The binder covers a patch of bacterial phosphoribosylglycinamide formyltransferase made of a helix and its flanking loops, a surface bearing basic and polar side chains and a leucine. The binder itself is a helical miniprotein of 81 residues.

Target sequence: MEMYNVFMNVREEVKIMLGSKCMTITELAKKMTELSGKNYSQSLISHKLASESLRYTEMKMICKILGYRIYIDFDEIRLGR

Starting binder: SQYKRNLQADARVAYDELKSFVGFDGNMEGYNRLSPELQAQARDVYARFQRILATSIADLDADAVVRAIDDFNDFMDEARQ

The predicted pose of the binder on its target:
Amino acid sequence: MEMYNVFMNVREEVKIMLGSKCMTITELAKKMTELSGKNYSQSLISHKLASESLRYTEMKMICKILGYRIYIDFDEIRLGR
Amino acid sequence: SQYKRNLQADARVAYDELKSFVGFDGNMEGYNRLSPELQAQARDVYARFQRILATSIADLDADAVVRAIDDFNDFMDEARQ
């Protein structure tokens, strides 16, 4: 069953992305460490997801690792601006 | 709990890396090369890690540990430039 959730939180989105790519949080943390040179672990990522403290730069990194894009879209462009 | 124990272990790794990078366990050569602002950041994070590692698992504040690790990673990003 395919579900659409326009207001899905970051933790739920990351869990879905990981499941779709068959990647564990442990593997994700390892790849984030390799990509950034910062110290990431399963416990650190899990805490950030649970406490809603994941940085936007970290979310971008997760999307890059998992092959997803983040879109920022505007409802409309005002005329004359 | 295993969750807090894992976070404290992450803090131990970061603490040891900080000591080695700045030389807090010896000659202070890395520390002396830093700007005064970065020196202040290094001292702040070092003291926070010392308190974290001295705190029992039961009393450990997971949010504070994660913030200290984030601040350490930010420090290292700037100091390595």

All structures and binding outcomes here are predictions, with no experiment behind them. Each candidate is built on, and compared with, the best design so far, called the template.

## Candidate 1: positions 3, 63 and 70

Tyr3Leu and Asp63Glu replace hydrogen-bond partners of target His47, while Asp70Ser replaces an acid that forms salt bridges with target Lys48 and Arg55. In silico, affinity declines relative to the template. No reliable pose emerges. Lost charge pairing may contribute, but the substitutions cannot be judged separately.

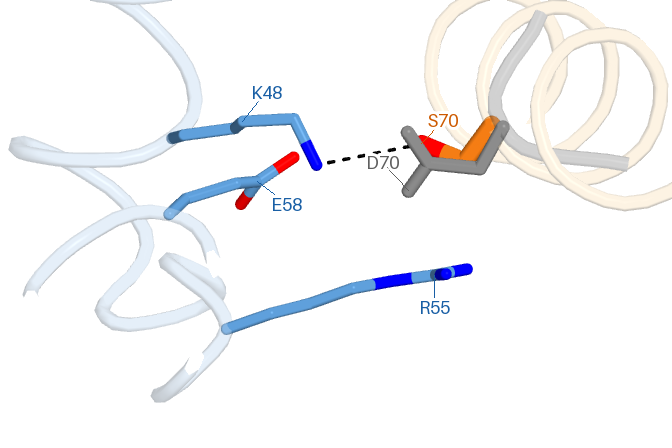
Asp70Ser (old side chain gray, new orange) beside target Lys48, Arg55 and Glu58 (blue). These views use one predicted model apiece and draw its polar contacts as dashes; the discussion ignores those that don't recur across predictions.

## Candidate 2: positions 8, 20 and 25

Gln8Lys and Ser20Arg in helix 1 and Asp25Gly in a loop change residues without steady target contacts. The variant is predicted to engage the target about as strongly as the template. The new residues also stay out of the interface, and none is kept.

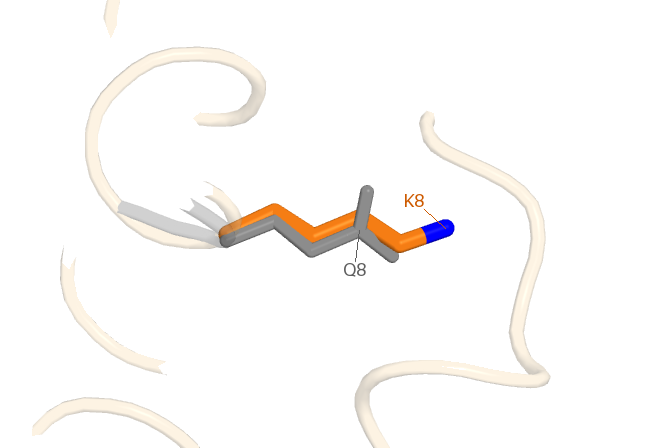
Gln8Lys, with no target residue close enough to draw.

## Candidate 3: position 62

Ala62Ile enlarges a helix 4 residue that grazes target His47. Checked in silico, it looks like a downgrade. The binder's placement becomes uncertain; a bulky, branched side chain may fit poorly at this edge.

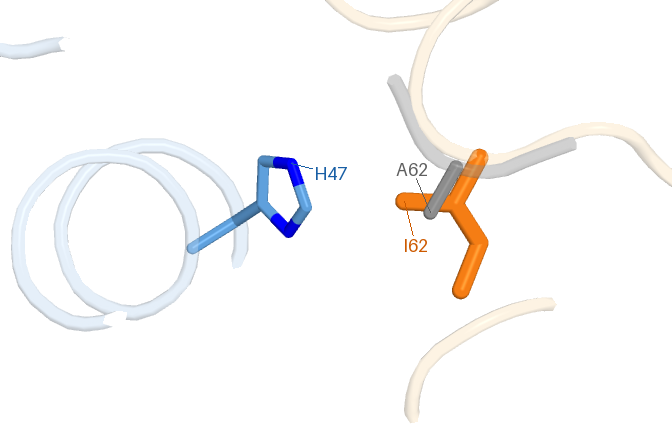
Ala62Ile beside target His47.

## Candidate 4: positions 62, 70 and 73

Ala62Leu, Asp70Ile and Asn73Tyr alter that same alanine, the bridging aspartate, and an asparagine that rests against target Lys38 and hydrogen-bonds to the target's Asn39 backbone. Affinity is estimated to be lower than the template's. No dependable pose results, perhaps because hydrophobic groups suit this charged surface poorly.

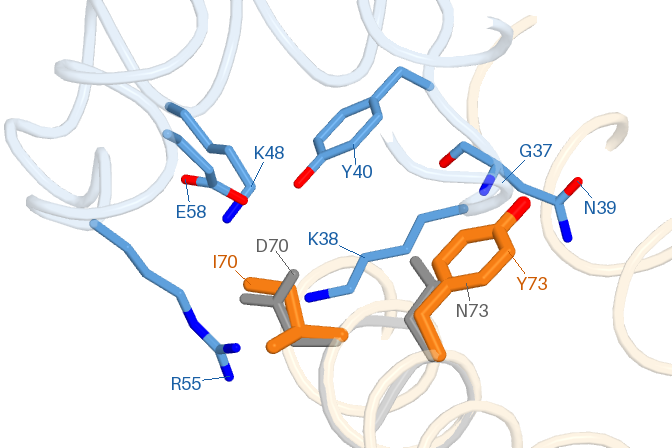
Asp70Ile and Asn73Tyr, laid onto the template's pose, near target Lys38, Asn39, Lys48 and Arg55.

## Candidate 5: position 73

Asn73His changes only the neighbor of target Lys38 and Asn39. When it is introduced, predicted binding improves greatly, and this becomes the template.

Histidine still lies against target Lys38 but gives up the backbone hydrogen bond. Binder Leu7 and Val13 gain packing against target Leu44 and Asn39, respectively, while binder Tyr3 and Glu17 lose their hydrogen bonds to the target. The ring may seat the binder more snugly, though the contacts do not fully explain so large a gain.

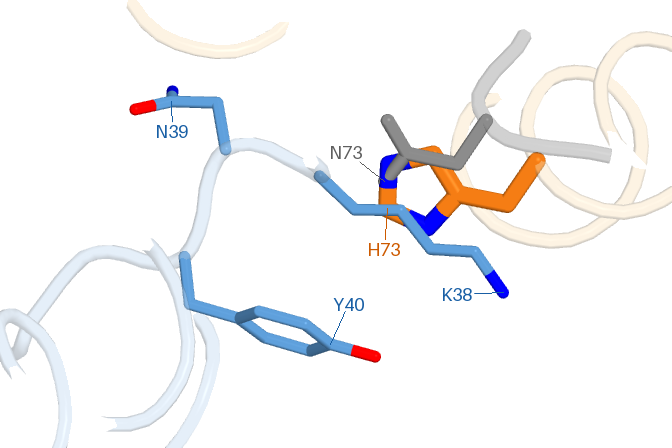
Asn73His beside target Lys38, Asn39 and Tyr40.

## Candidate 6: position 30

Gly30Arg adds a charge in helix 2, where glycine has no steady target contact. In silico, affinity is on par with the template's. Arginine finds no lasting partner either and is not kept.

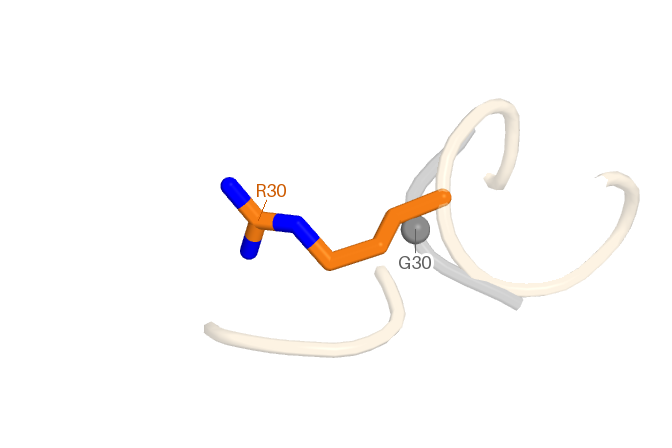
Gly30Arg, with no target residue within drawing range.

## Candidate 7: position 62

Ala62Pro revisits the alanine beside target His47. The variant is modelled to engage the target about as strongly as the template, which stays. Proline likewise just brushes that histidine, and binder Tyr3 regains its hydrogen bond to it. Compactness may explain why proline is tolerated where isoleucine is not.

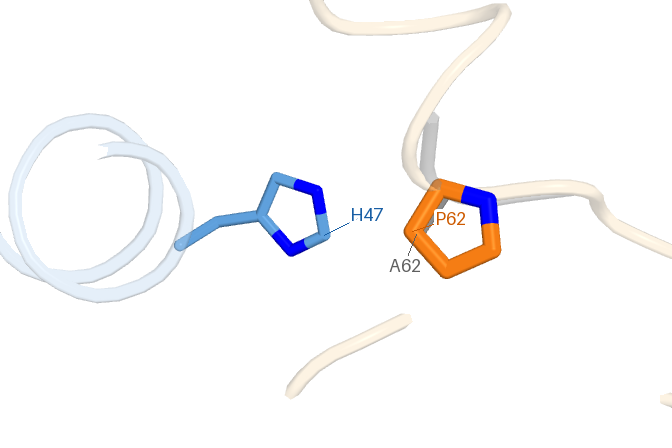
Ala62Pro beside target His47.

## Candidate 8: position 63

Asp63Leu replaces the helix 4 hydrogen-bond partner of target His47. Checked in silico, it looks like a major downgrade. No convincing pose is found, plausibly because leucine's side chain cannot accept a hydrogen bond.

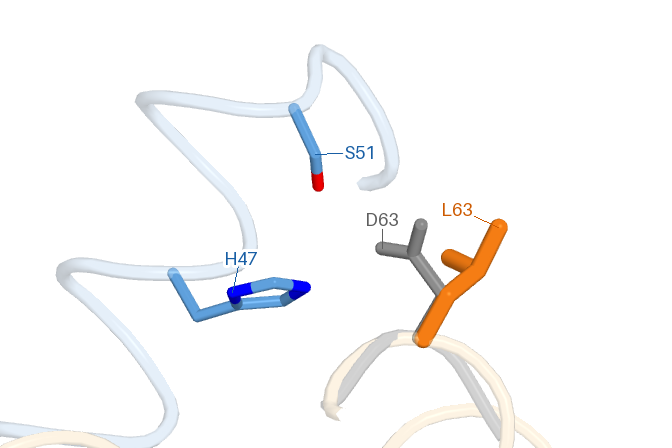
Asp63Leu, laid onto the template's pose, near target His47 and Ser51.

## Candidate 9: position 63

Asp63Gln offers target His47 a longer, neutral partner. Affinity is estimated to be lower than the template's. Glutamine hardly reaches the histidine, although binder Tyr3 now bonds to it and binder His73 meets target Tyr40. Polarity alone seems insufficient: aspartate's length or charge probably matters.

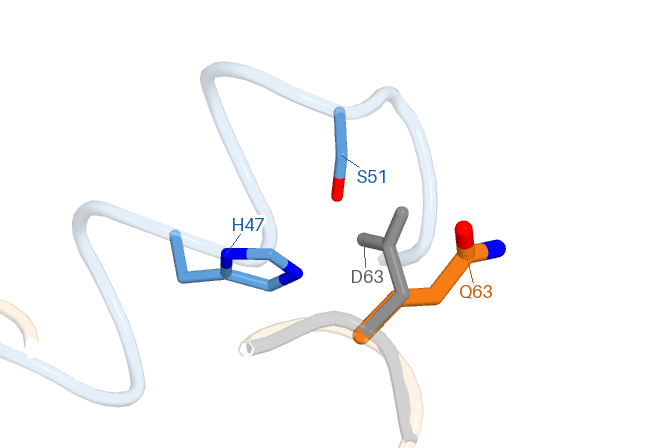
Asp63Gln near target His47 and Ser51.

## Candidate 10: positions 7, 10 and 74

Leu7Ile reshapes a residue lying against target Ser43, Leu44 and His47; Asp10Gln replaces a hydrogen-bond partner of target Ser41; and Asp74Val replaces an acid paired with target Arg55. When they are introduced, predicted binding is greatly weakened. The pose is unresolved. Losing the acids is a plausible cause, but no substitution is isolated.

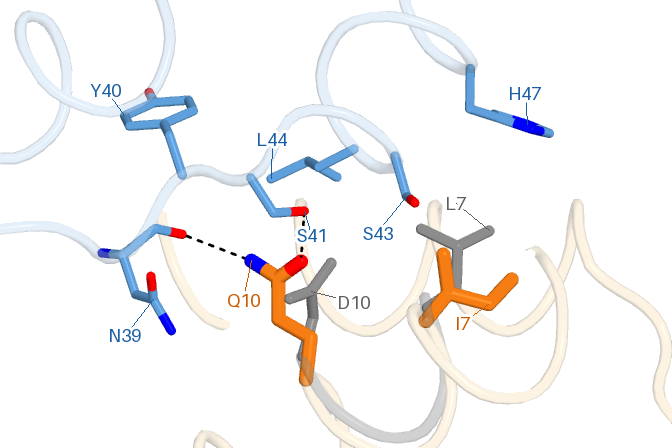
Asp10Gln and Leu7Ile near target Ser41, Ser43, Leu44 and His47.

## Candidate 11: position 70

Asp70Glu lengthens the acid that bridges target Lys48 and Arg55 and makes a backbone hydrogen bond with the latter. In silico, affinity declines relative to the template. The salt bridges survive and binder Tyr3 bonds to target His47, but the backbone bond disappears and binder Leu7 leaves target Leu44. This suggests that reach matters even when charge is preserved.

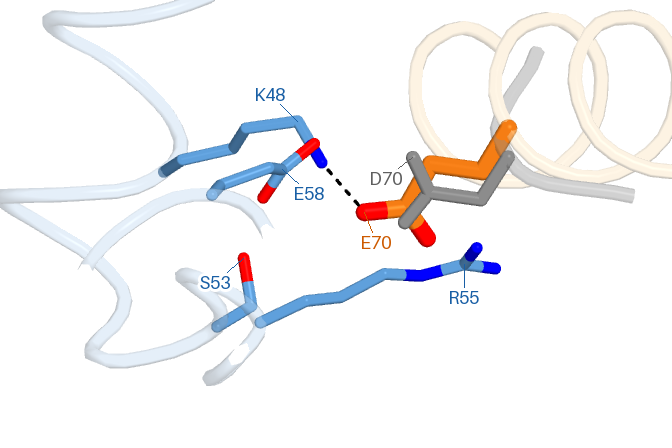
Asp70Glu near target Lys48, Ser53, Arg55 and Glu58.

## Candidate 12: positions 10, 70 and 74

Asp10Thr, Asp70Asn and Asp74Lys replace the acids contacting target Ser41, Lys48 and Arg55. The variant is predicted to engage the target far less strongly than the template. Its contacts cannot be assigned reliably, but neutralizing or reversing charge opposite a basic patch probably costs attraction.

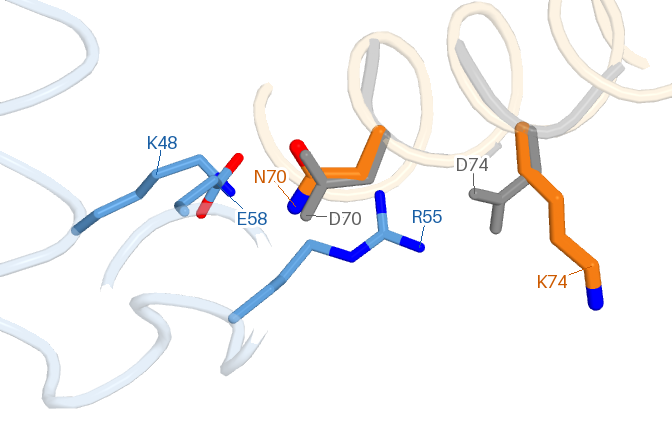
Asp70Asn and Asp74Lys, laid onto the template's pose, near target Lys48, Arg55 and Glu58.

## Candidate 13: position 10

Asp10Glu adds a methylene to the helix 1 acid bonded to target Ser41. Checked in silico, it looks like a severe downgrade. No trustworthy pose remains. Since charge is unchanged, the site probably needs aspartate's short reach.

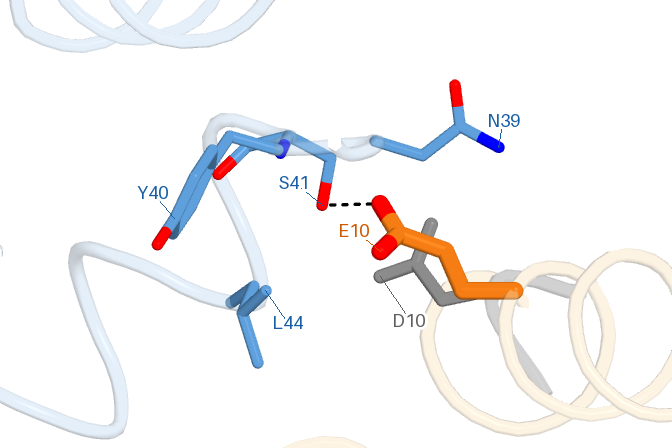
Asp10Glu near target Asn39, Tyr40, Ser41 and Leu44.

## Candidate 14: positions 10, 66 and 69

Asp10Tyr replaces the partner of target Ser41, Val66Ser a residue nestled against target Leu44, His47 and Lys48, and Ile69Val one that skims that leucine. Affinity is estimated to be far below the template's. The binder has no clear placement; crowding at position 10 or lost hydrophobic packing could be responsible.

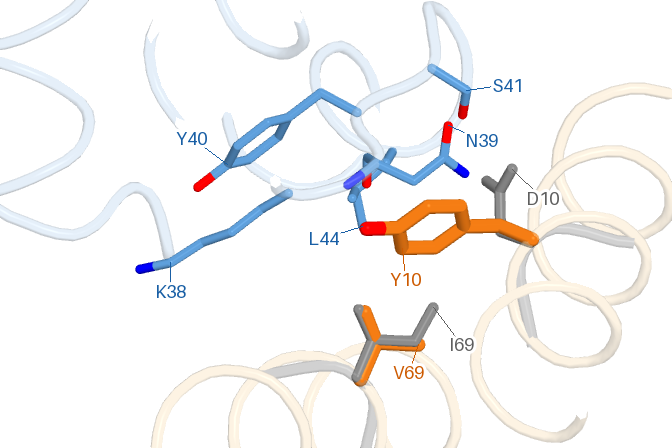
Asp10Tyr and Ile69Val, laid onto the template's pose, near target Asn39, Ser41 and Leu44.

## Candidate 15: position 3

Tyr3Glu replaces a helix 1 ring that only grazes target Ser43 and His47 in this template. When it is introduced, predicted binding improves, making this the template. Glutamate lies against target His47 and hydrogen-bonds to it, while binder Asn6 gains packing against target Ser43. A flexible carboxylate may suit the histidine better than tyrosine, whose bond comes and goes.

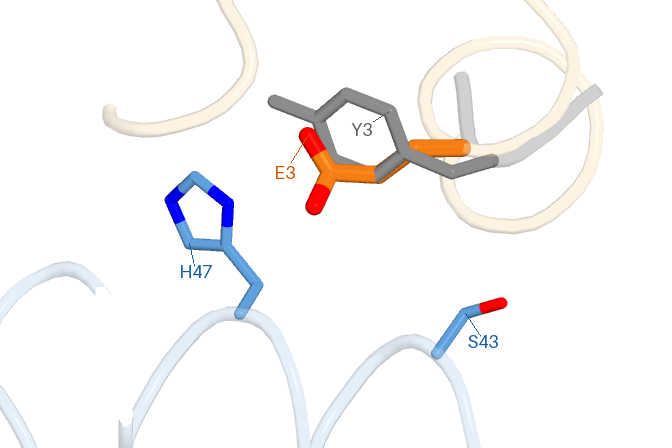
Tyr3Glu beside target Ser43 and His47.

## Candidate 16: positions 3, 69 and 70

Glu3Tyr reverts the partner of target His47, Ile69Lys puts a charge near target Leu44, and Asp70Pro replaces the acid bridging target Lys48 and Arg55. In silico, affinity falls sharply relative to the template. No credible pose emerges. Proline may distort helix 4 and lysine may repel the basic surface, but their effects are entangled with the reversion.

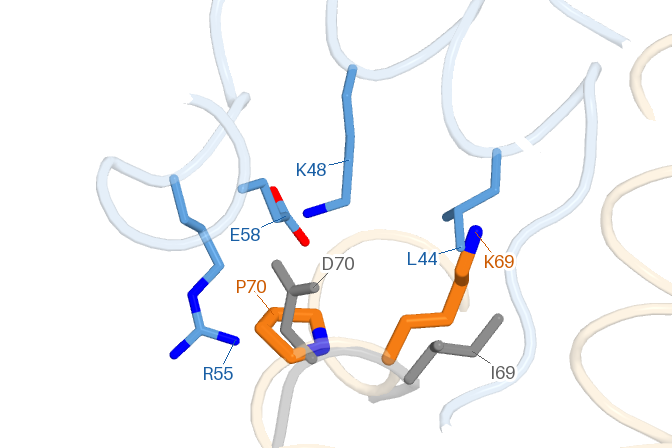
Asp70Pro and Ile69Lys, laid onto the template's pose, near target Leu44, Lys48, Arg55 and Glu58.

## Candidate 17: positions 14, 25 and 56

Ala14Asp in helix 1 and Asp25Pro and Ser56Pro in loops change residues lacking steady target contacts. The variant is predicted to engage the target more strongly than the template, and all three substitutions carry forward.

Binder Asp14 merely brushes target Asn39, but binder Asp10 now hydrogen-bonds to that residue, and binder His73 to its backbone. Binder Ile69 settles against target Leu44, while binder Leu7 leaves target His47. The prolines stay outside the interface and might stiffen the loops, though no single substitution can be credited.

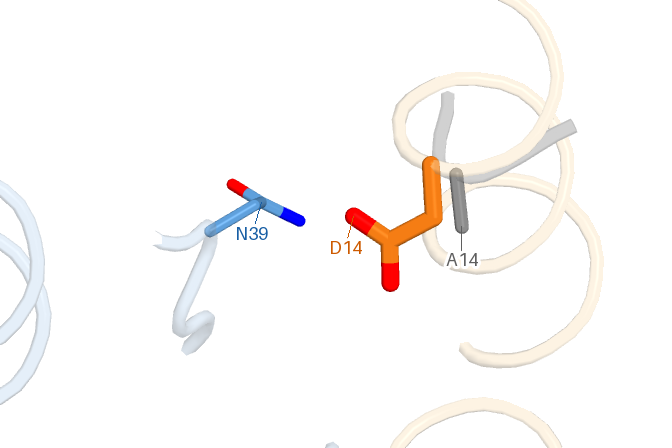
Ala14Asp beside target Asn39.

## Candidate 18: position 73

His73Asp replaces the ring that now contacts target Lys38, Tyr40 and the Asn39 backbone. Checked in silico, it looks like a downgrade. Aspartate retains only the packing against the lysine, without a salt bridge, and binder Glu3 and Asp77 lose packing. Histidine's shape seems more useful here than a complementary charge.

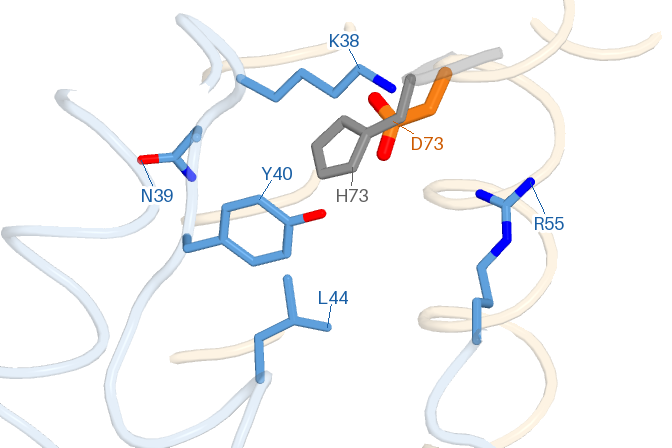
His73Asp near target Lys38, Asn39 and Tyr40.

## Candidate 19: position 13

Val13Gln changes a helix 1 residue resting against target Asn39. Affinity is estimated to be close to the template's, so valine stays. Glutamine makes the same contact, suggesting a tolerant position.

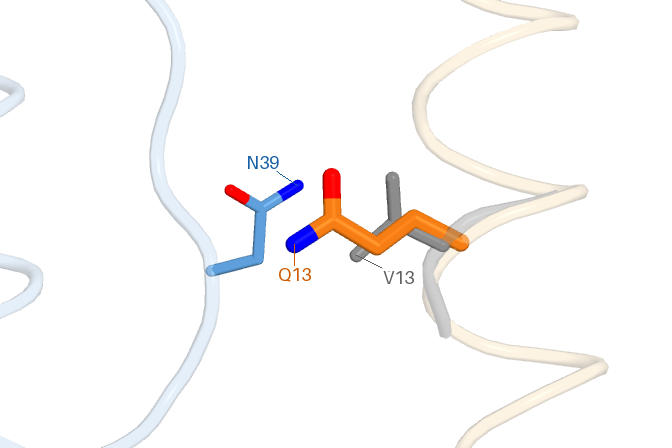
Val13Gln beside target Asn39.

## What the target wants

The best design is candidate 17, which carries Tyr3Glu, Ala14Asp, Asp25Pro, Ser56Pro and Asn73His and is predicted to bind far better than the starting binder.

Final sequence: SQEKRNLQADARVDYDELKSFVGFPGNMEGYNRLSPELQAQARDVYARFQRILATPIADLDADAVVRAIDDFHDFMDEARQ

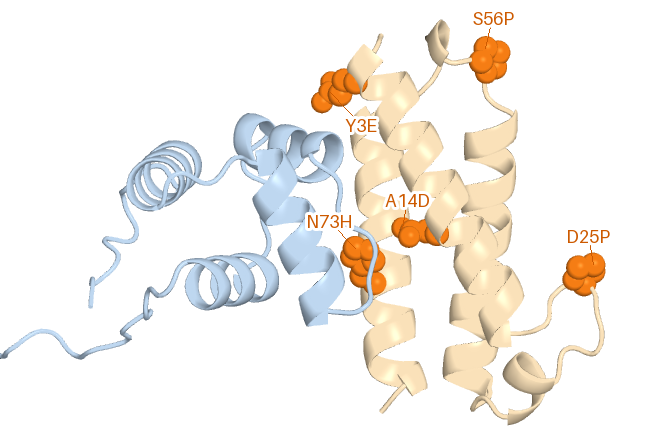
The final complex, with the target pale blue, the binder pale orange and side chains that differ from the start as orange spheres.

The predictions favor precisely placed acids on binder helices 1 and 4 around a small hydrophobic center. Short aspartates are preferred at position 10 for target Asn39 and Ser41, at 63 for target His47, and at 70 for target Lys48 and Arg55. Glutamate is favored at 3, also for target His47, and histidine at 73, against the target loop from Lys38 to Tyr40.

In the modelled complex, binder Leu7, Val66 and Ile69 cover target Leu44, binder Asn6 bonds to target Ser43, and binder Asp74 and Asp77 pair with target Arg55 and Lys38, respectively, although none of these is tested alone. The predictions argue against lengthening the aspartates at 10 and 70, removing the interface's acidic charges, placing branched bulk at 62, or trading the histidine at 73 for aspartate.